Editing an antibody Fv against the Lj965 prophage protein

The target is the Lj965 prophage protein, whose residues carry no prefix: MTTIIGFEEYFSKIERKNCMRLIPVKQATTLLKRICNDKSKYREIKLLTAKKGRSITVKNNGIELTLIENGYLHFSKNYSLKEISTCRHAVQAAFRKEFPRSNRAYLMTVLE

The starting Fv, numbered sequentially along its heavy (H:) and light (L:) chains, is: VH: DVQLQESGPSLVKPSQTLSLTCSVTGDSVGRRVWSWIRKFPGNRLEYMGYVTPLGETGYNPSLKSRISITRDTSKNQYYLDLNSVTTEDTATYYCANKSLRYWGQGTLVTVSA VL: DIVLTQSPATLSVTPGNSVSLSCRASQSIEKYLHWYQQKSHESPRLLIKYASTLLSGIPSRFSGSGSGTDFTLSINSVETEDFGMYFCQQGAQLLLTFGGGTKLEIK

The two are predicted to dock like this:
Amino acid sequence: MTTIIGFEEYFSKIERKNCMRLIPVKQATTLLKRICNDKSKYREIKLLTAKKGRSITVKNNGIELTLIENGYLHFSKNYSLKEISTCRHAVQAAFRKEFPRSNRAYLMTVLE
Amino acid sequence: DVQLQESGPSLVKPSQTLSLTCSVTGDSVGRRVWSWIRKFPGNRLEYMGYVTPLGETGYNPSLKSRISITRDTSKNQYYLDLNSVTTEDTATYYCANKSLRYWGQGTLVTVSA
Amino acid sequence: DIVLTQSPATLSVTPGNSVSLSCRASQSIEKYLHWYQQKSHESPRLLIKYASTLLSGIPSRFSGSGSGTDFTLSINSVETEDFGMYFCQQGAQLLLTFGGGTKLEIK
Repeated sequence: MTTIIGFEEYFSKIERKNCMRLIPVKQATTLLKRICNDKSKYREIKLLTAKKGRSITVKNNGIELTLIENGYLHFSKNYSLKEISTCRHAVQAAFRKEFPRSNRAYLMTVLE
Repeated sequence: DVQLQESGPSLVKPSQTLSLTCSVTGDSVGRRVWSWIRKFPGNRLEYMGYVTPLGETGYNPSLKSRISITRDTSKNQYYLDLNSVTTEDTATYYCANKSLRYWGQGTLVTVSA
Repeated sequence: DIVLTQSPATLSVTPGNSVSLSCRASQSIEKYLHWYQQKSHESPRLLIKYASTLLSGIPSRFSGSGSGTDFTLSINSVETEDFGMYFCQQGAQLLLTFGGGTKLEIK
């Protein structure tokens, strides 16, 4: 069975893949703090190093936060959004680990 | 809070190029897919084409040799050029977002000698 | 090209009565069918996405049904502000197409 991929679905994927912007690391840390909230407007934040060799991805479904590291570490872990301080610590530690010498990072976001 | 507004001439002579501007607020022209649509007298709607974040375009085959959609991300605008117009191109022109949820107010362009 | 055929072309109704508008696609578009209202001197207003999903702010008297090739827009207890043009639009291909429209007018 072949399922049709519609116009909007096709271009939403293209928008997500091609809407990368370079931001200062300070702005990246602010965005990472903001996604660690059960009322966050961001559904997903992905940050890549300037050479795009390392990344972290943070997903927020309103109940849990999923942290994905793909760089020096390769793993995925879930955190409860009821424990915001734990979420923020984990996300910031992962960012420092994967971006130790970066002044800027590429940013991709998905909004609620 | 995305808003779109068309601007350009309301009267174009046959064989000339119809050129329209869409000004966008509340979102970035360079980050989304944007569309042009027109409505002919008699209430027929025609999708004209789109432009992507990479600047790639797709056009209605009926217009492919005459249409160009471009953009200027620094002005947050995108454009329609339709070459070699005839009276059959008289229509109300709309800009719209990818999902066709947000539309400009529309601008009537009359092609007449 | 996917052709959308709307019927009837014109539908006359007394306010308070219910109506159904038809849209038929020349090939299966699954549920990639959207409905718009356009009143005189206004831009099209999206009512329903994906055959049956009512947009926020649209009165609940509007509903949509169907999949594949046969689709219906229903308006229960038509109100005077409902008169105008109704268009279906398919989003199943990169070339979007619209139906010819149904004019809903007062009887």

All structures and binding effects here are computed rather than measured, and they may be mistaken.

1. Modelling H:Y50D with L:L94I suggests poorer binding. In the starting design, our first template, H:Y50 lies against target F7 and F11, while L:L94 touches both and Y10. The variant has no reliable pose. Putting a carboxylate beside two phenylalanines is a plausible cost, though the edits cannot be separated.

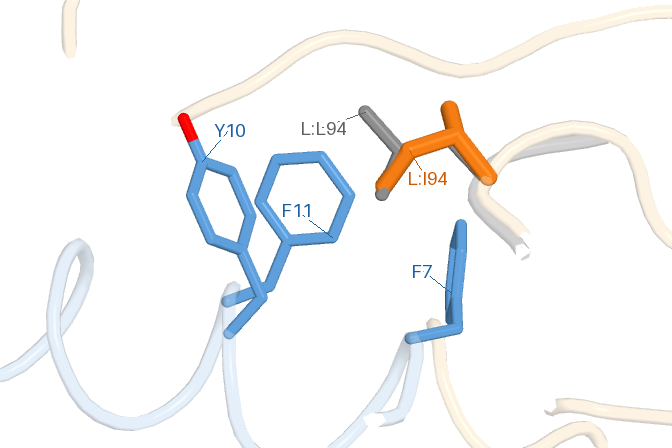
L:L94I on the template's pose near target F7, Y10 and F11, with the old side chain gray, the new one orange and target residues blue. Throughout, dashed lines are the polar contacts of just the one model drawn; the description keeps to bonds found in a majority of the models.

2. For the binder carrying H:Y50D and L:S28R, predicted association is less favorable than for the template. L:S28 only grazes target I4, so it has little contact to lose, and again the variant cannot be placed with confidence. Both rounds share H:Y50D, which points to a poor match between aspartate and the aromatic patch.

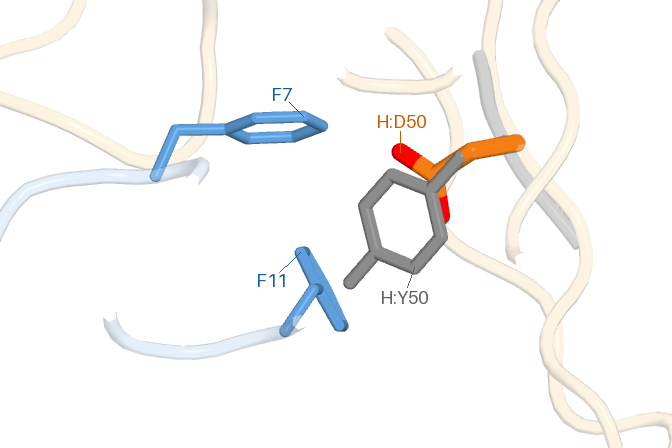
H:Y50D on the template's pose, beside target F7 and F11.

3. Introduced together, H:Y50W and L:E30R have essentially no predicted effect on binding, and the template stays. Tryptophan covers F7 and F11 as tyrosine does. L:R30 keeps the hydrogen bond to the I4 backbone, but the pose shifts, and both this position and L:Y32 lose their packing against I4. A larger ring seems tolerated at H:50, with no evident benefit.

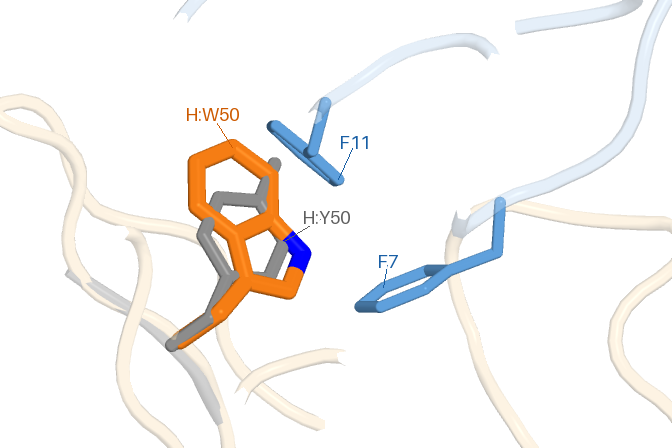
H:Y50W beside target F7 and F11, with the old binder laid onto the new pose.

4. With H:K98A and L:L96Y, affinity is expected to rise, and the pair enters the template. H:K98 reaches across F7, E8 and F11, hydrogen bonds to S12 and forms a salt bridge with E15; alanine retains only F11. However, H:R32 now pairs with E15, and L:Y96 meets both phenylalanines where leucine meets just F7. Removing a charge from this greasy patch while adding a ring may outweigh the lost contacts.

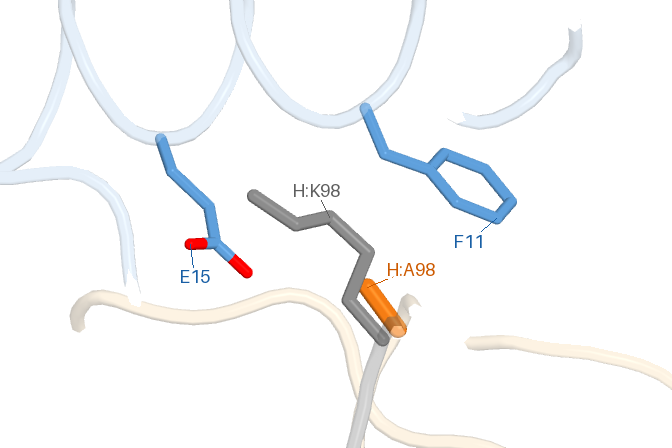
H:K98A beside target F11 and E15, with the old binder laid onto the new pose.

5. Modelling H:R32Y, H:L54T and L:T53V suggests much better binding, and all three carry forward. H:Y32 gives up arginine's salt bridge to E15 but lies against E15, C19, T109 and L111, still hydrogen bonding to T109. L:V53 settles onto G62 and I63, where the more polar threonine hardly engages, and H:54 remains marginal at N18. Elsewhere, H:D27 gains a salt bridge to K41 and a hydrogen bond to Y42. The improvement could come from several of these changes.

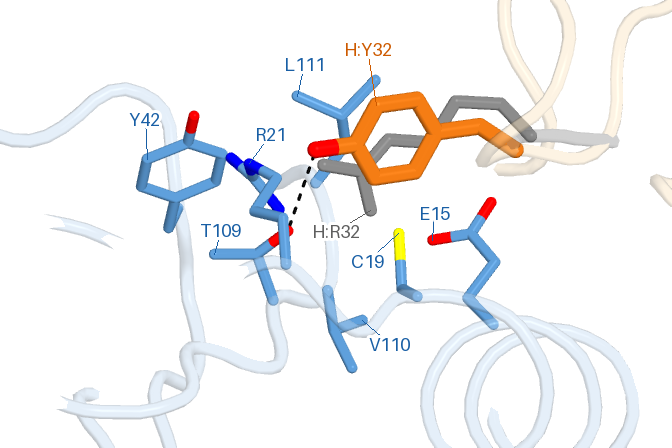
H:R32Y among target E15, C19, R21, Y42 and T109 to L111.

6. For the binder carrying H:Y32R, H:T54D and H:A98N, computed association is strongly disfavored relative to the template. Arginine recovers the E15 salt bridge but loses L111, H:N98 adds a hydrogen bond to E15, and H:D54 makes no lasting contact. Meanwhile H:D27 lets go of K41 and Y42. The extra polar bonds to E15 apparently do not repay those losses.

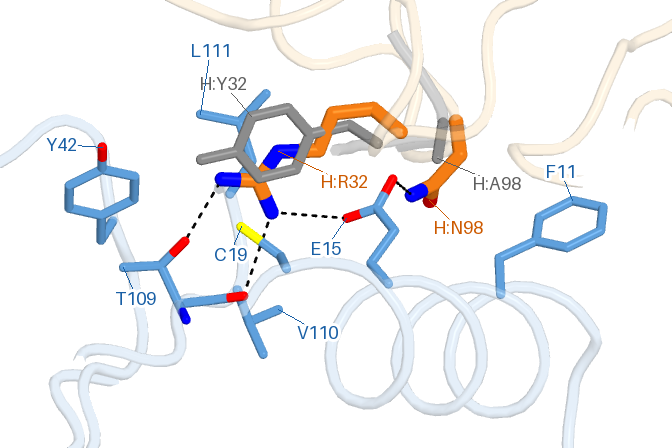
H:Y32R and H:A98N with target F11, E15, C19, Y42 and T109 to L111.

7. When introduced into the template, H:V33N and H:R101H are predicted to impair binding severely. H:V33 rests on F11 and I14 while its backbone bonds to E15, and H:R101 lies against E112. No dependable pose emerges for the variant. Asparagine's amide would probably sit badly on that nonpolar helix face, but the histidine may contribute too.

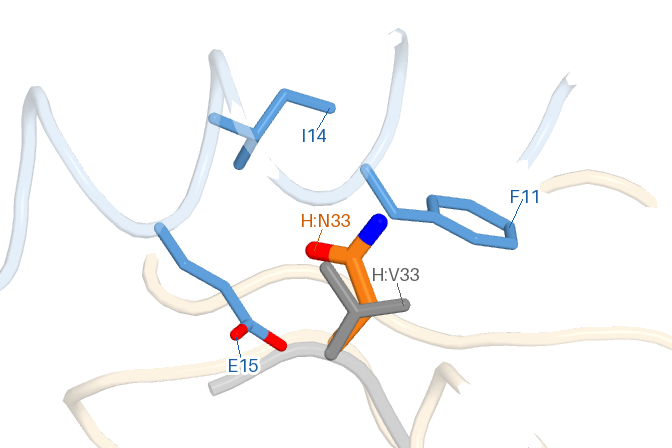
H:V33N on the template's pose, near target F11, I14 and E15.

8. Should the binder carry H:G30S and L:H34R, its affinity is predicted to rise, so this becomes the template. L:H34 touches and hydrogen bonds to target E8, and arginine turns that contact into a salt bridge. Neither glycine nor serine at H:30 holds a contact with the target. The charge pair is the likelier explanation, although serine could influence its own loop.

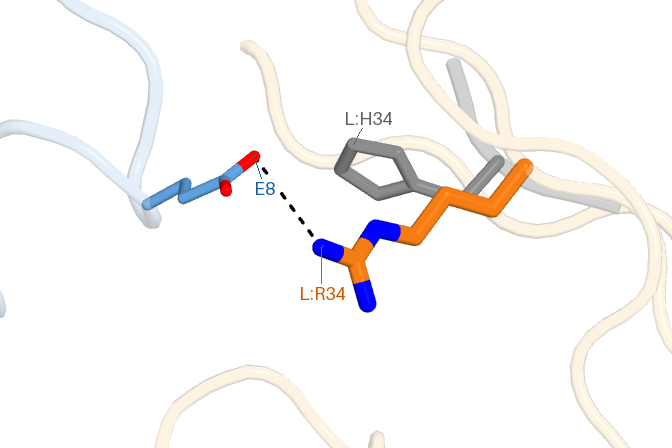
L:H34R beside target E8.

9. Modelling H:G26D with L:L95Y suggests roughly unchanged binding, and neither is kept. H:26 bonds to K41 through its backbone, which aspartate does just as glycine does. L:L95 only brushes F7, and tyrosine finds no stable partner. Both side chains appear peripheral to the interface.

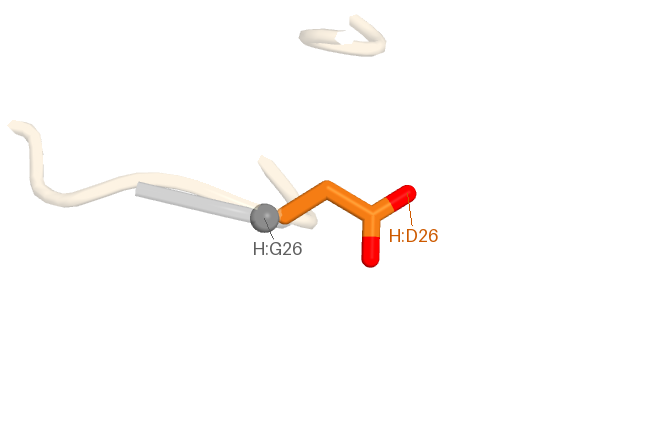
H:G26D, with no target residue near enough to be drawn.

10. For the binder carrying H:D27S and H:Y32F, predicted association is weaker than for the template. Serine loses the K41 salt bridge and the Y42 hydrogen bond. Phenylalanine touches more of the target, adding Y42, T109 and V110 to its packing, but has no hydroxyl to bond with T109. Broader packing, even with a new backbone bond from L:A92 to G6, seems not to replace these polar interactions.

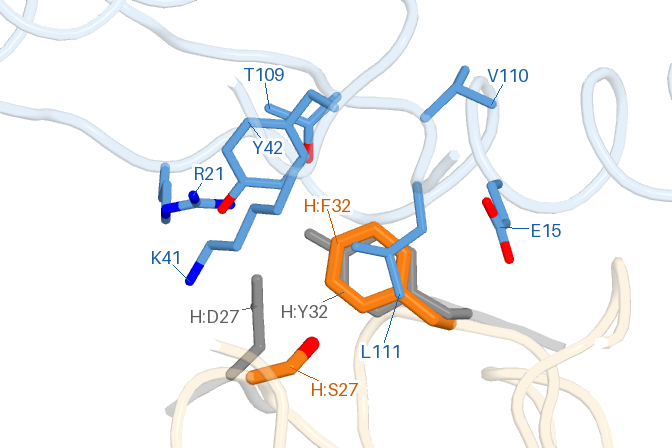
H:Y32F and H:D27S with target E15, R21, K41, Y42 and T109 to L111.

11. Together, H:D27Y, H:R31K and L:S56K greatly impair modelled binding. H:Y27 leans on K41 and L111 but forfeits aspartate's salt bridge and hydrogen bond. H:K31 loses the backbone bond to N18 and still places a positive charge near R21. L:K56 gains packing on D38 and a hydrogen bond to its backbone, so the heavy-chain edits are the more likely source of the drop.

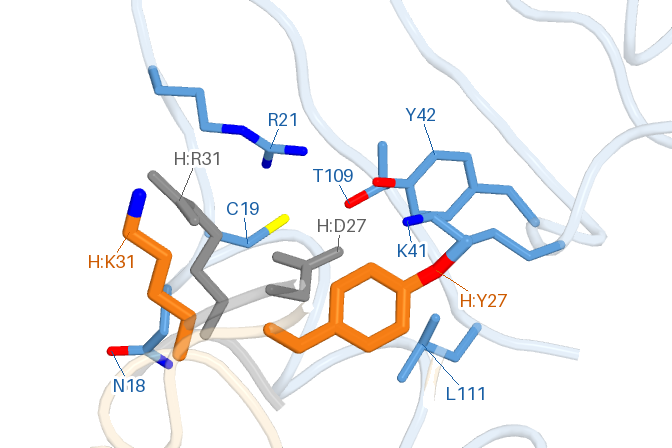
H:R31K and H:D27Y with target N18, C19, R21, K41, Y42, T109 and L111.

12. Should the binder carry H:A98V, H:R101E and L:G91Y, its affinity is expected to fall sharply. The variant has no trustworthy pose, so we can only reason from the template. There, H:A98 touches F11 and L:G91 makes a main-chain hydrogen bond with the F7 backbone, close approaches that larger side chains could obstruct. H:R101E would also put an acid beside E112. Any of the three could be responsible.

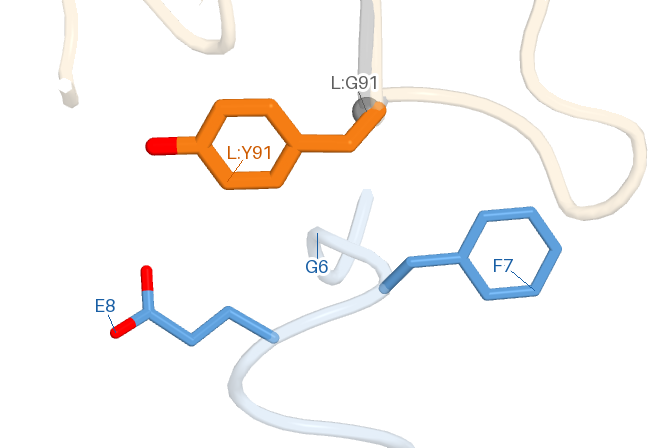
L:G91Y on the template's pose, near target G6, F7 and E8.

13. Modelling H:N97G with L:L95M suggests much poorer binding. H:N97 only skims L111 and E112, L:L95 scarcely reaches F7, and the variant's placement is uncertain, so the contacts do not explain the result. One possibility is that glycine loosens the base of CDR-H3.

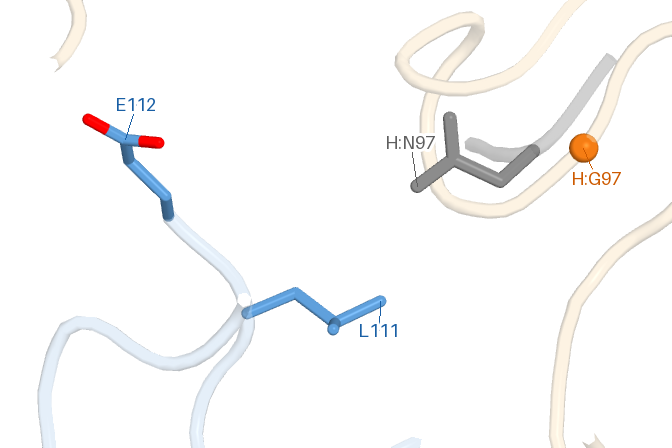
H:N97G near target L111 and E112.

14. For the binder carrying H:Y32H, H:Y50L and L:Y50I, predicted association is far weaker than for the template. Histidine stays against E15 and L111 but hydrogen bonds to E15 instead of T109. H:L50 still reaches F11, whereas L:I50 loses tyrosine's contact with I63. H:R31 also loses its bond to N18, and H:T52 leaves I14. Three smaller replacements for tyrosine may simply fill the interface less well.

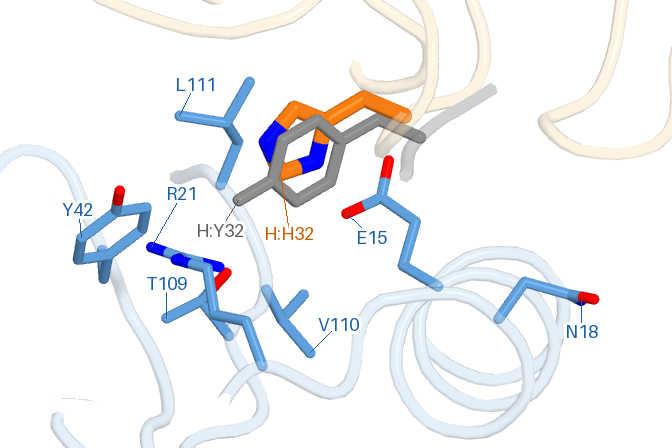
H:Y32H among target E15, N18, R21, Y42 and T109 to L111.

15. When introduced into the template, H:Y32R and H:A98T are predicted to weaken binding. Threonine keeps the F11 contact, and arginine looks well supplied, with an E15 salt bridge and hydrogen bonds to T109. Yet H:D27 loses K41 and Y42, as in round 6, and H:R31 loses its bond to N18. That recurrence suggests that arginine at H:32 makes its own contacts at the expense of the rest of CDR-H1.

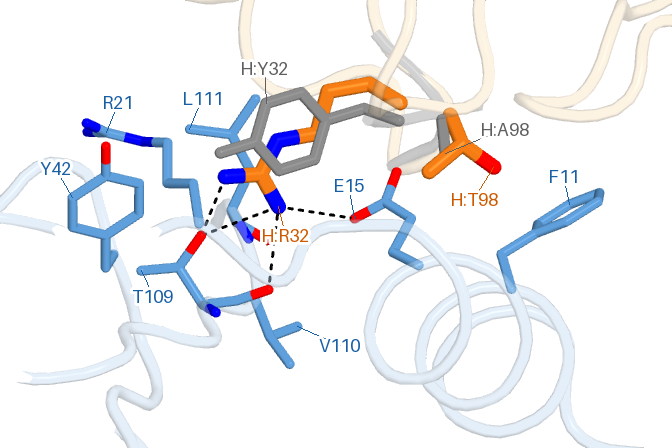
H:Y32R and H:A98T with target F11, E15, R21, Y42 and T109 to L111.

The best design is the template from round 8, carrying H:G30S, H:R32Y, H:L54T, H:K98A, L:H34R, L:T53V and L:L96Y. It has a confidently modelled interface and is predicted to bind far better than the start. Its sequence is: VH: DVQLQESGPSLVKPSQTLSLTCSVTGDSVSRYVWSWIRKFPGNRLEYMGYVTPTGETGYNPSLKSRISITRDTSKNQYYLDLNSVTTEDTATYYCANASLRYWGQGTLVTVSA VL: DIVLTQSPATLSVTPGNSVSLSCRASQSIEKYLRWYQQKSHESPRLLIKYASVLLSGIPSRFSGSGSGTDFTLSINSVETEDFGMYFCQQGAQLLYTFGGGTKLEIK

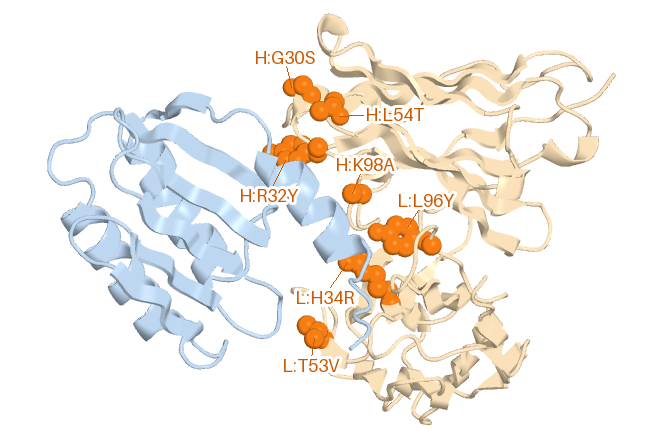
The final complex, with the target pale blue, the binder pale orange and side chains that differ from the start as orange spheres.

Against this target, the predictions favor uncharged, largely hydrophobic cover for F7, F11 and I14: rings at H:50 and L:96, valine at H:33, leucine at L:94 and a small alanine at H:98, with L:G91 bonding to the F7 backbone. They favor tyrosine at H:32, which combines packing on E15 and L111 with a hydrogen bond to T109, while L:Y50 and L:V53 cover I63. Charges seem most useful at H:D27, facing K41, and L:R34, facing E8.

The predictions disfavor aspartate at H:50, asparagine at H:33, extra bulk at H:98 or L:91, and replacing H:D27, H:Y32, H:N97 or H:R101. Because every round combines edits, these preferences are inferences. A new salt bridge is best judged by what happens around it, since designs pairing H:R32 with E15 fare worse than the H:Y32 templates, which keep H:D27 engaged.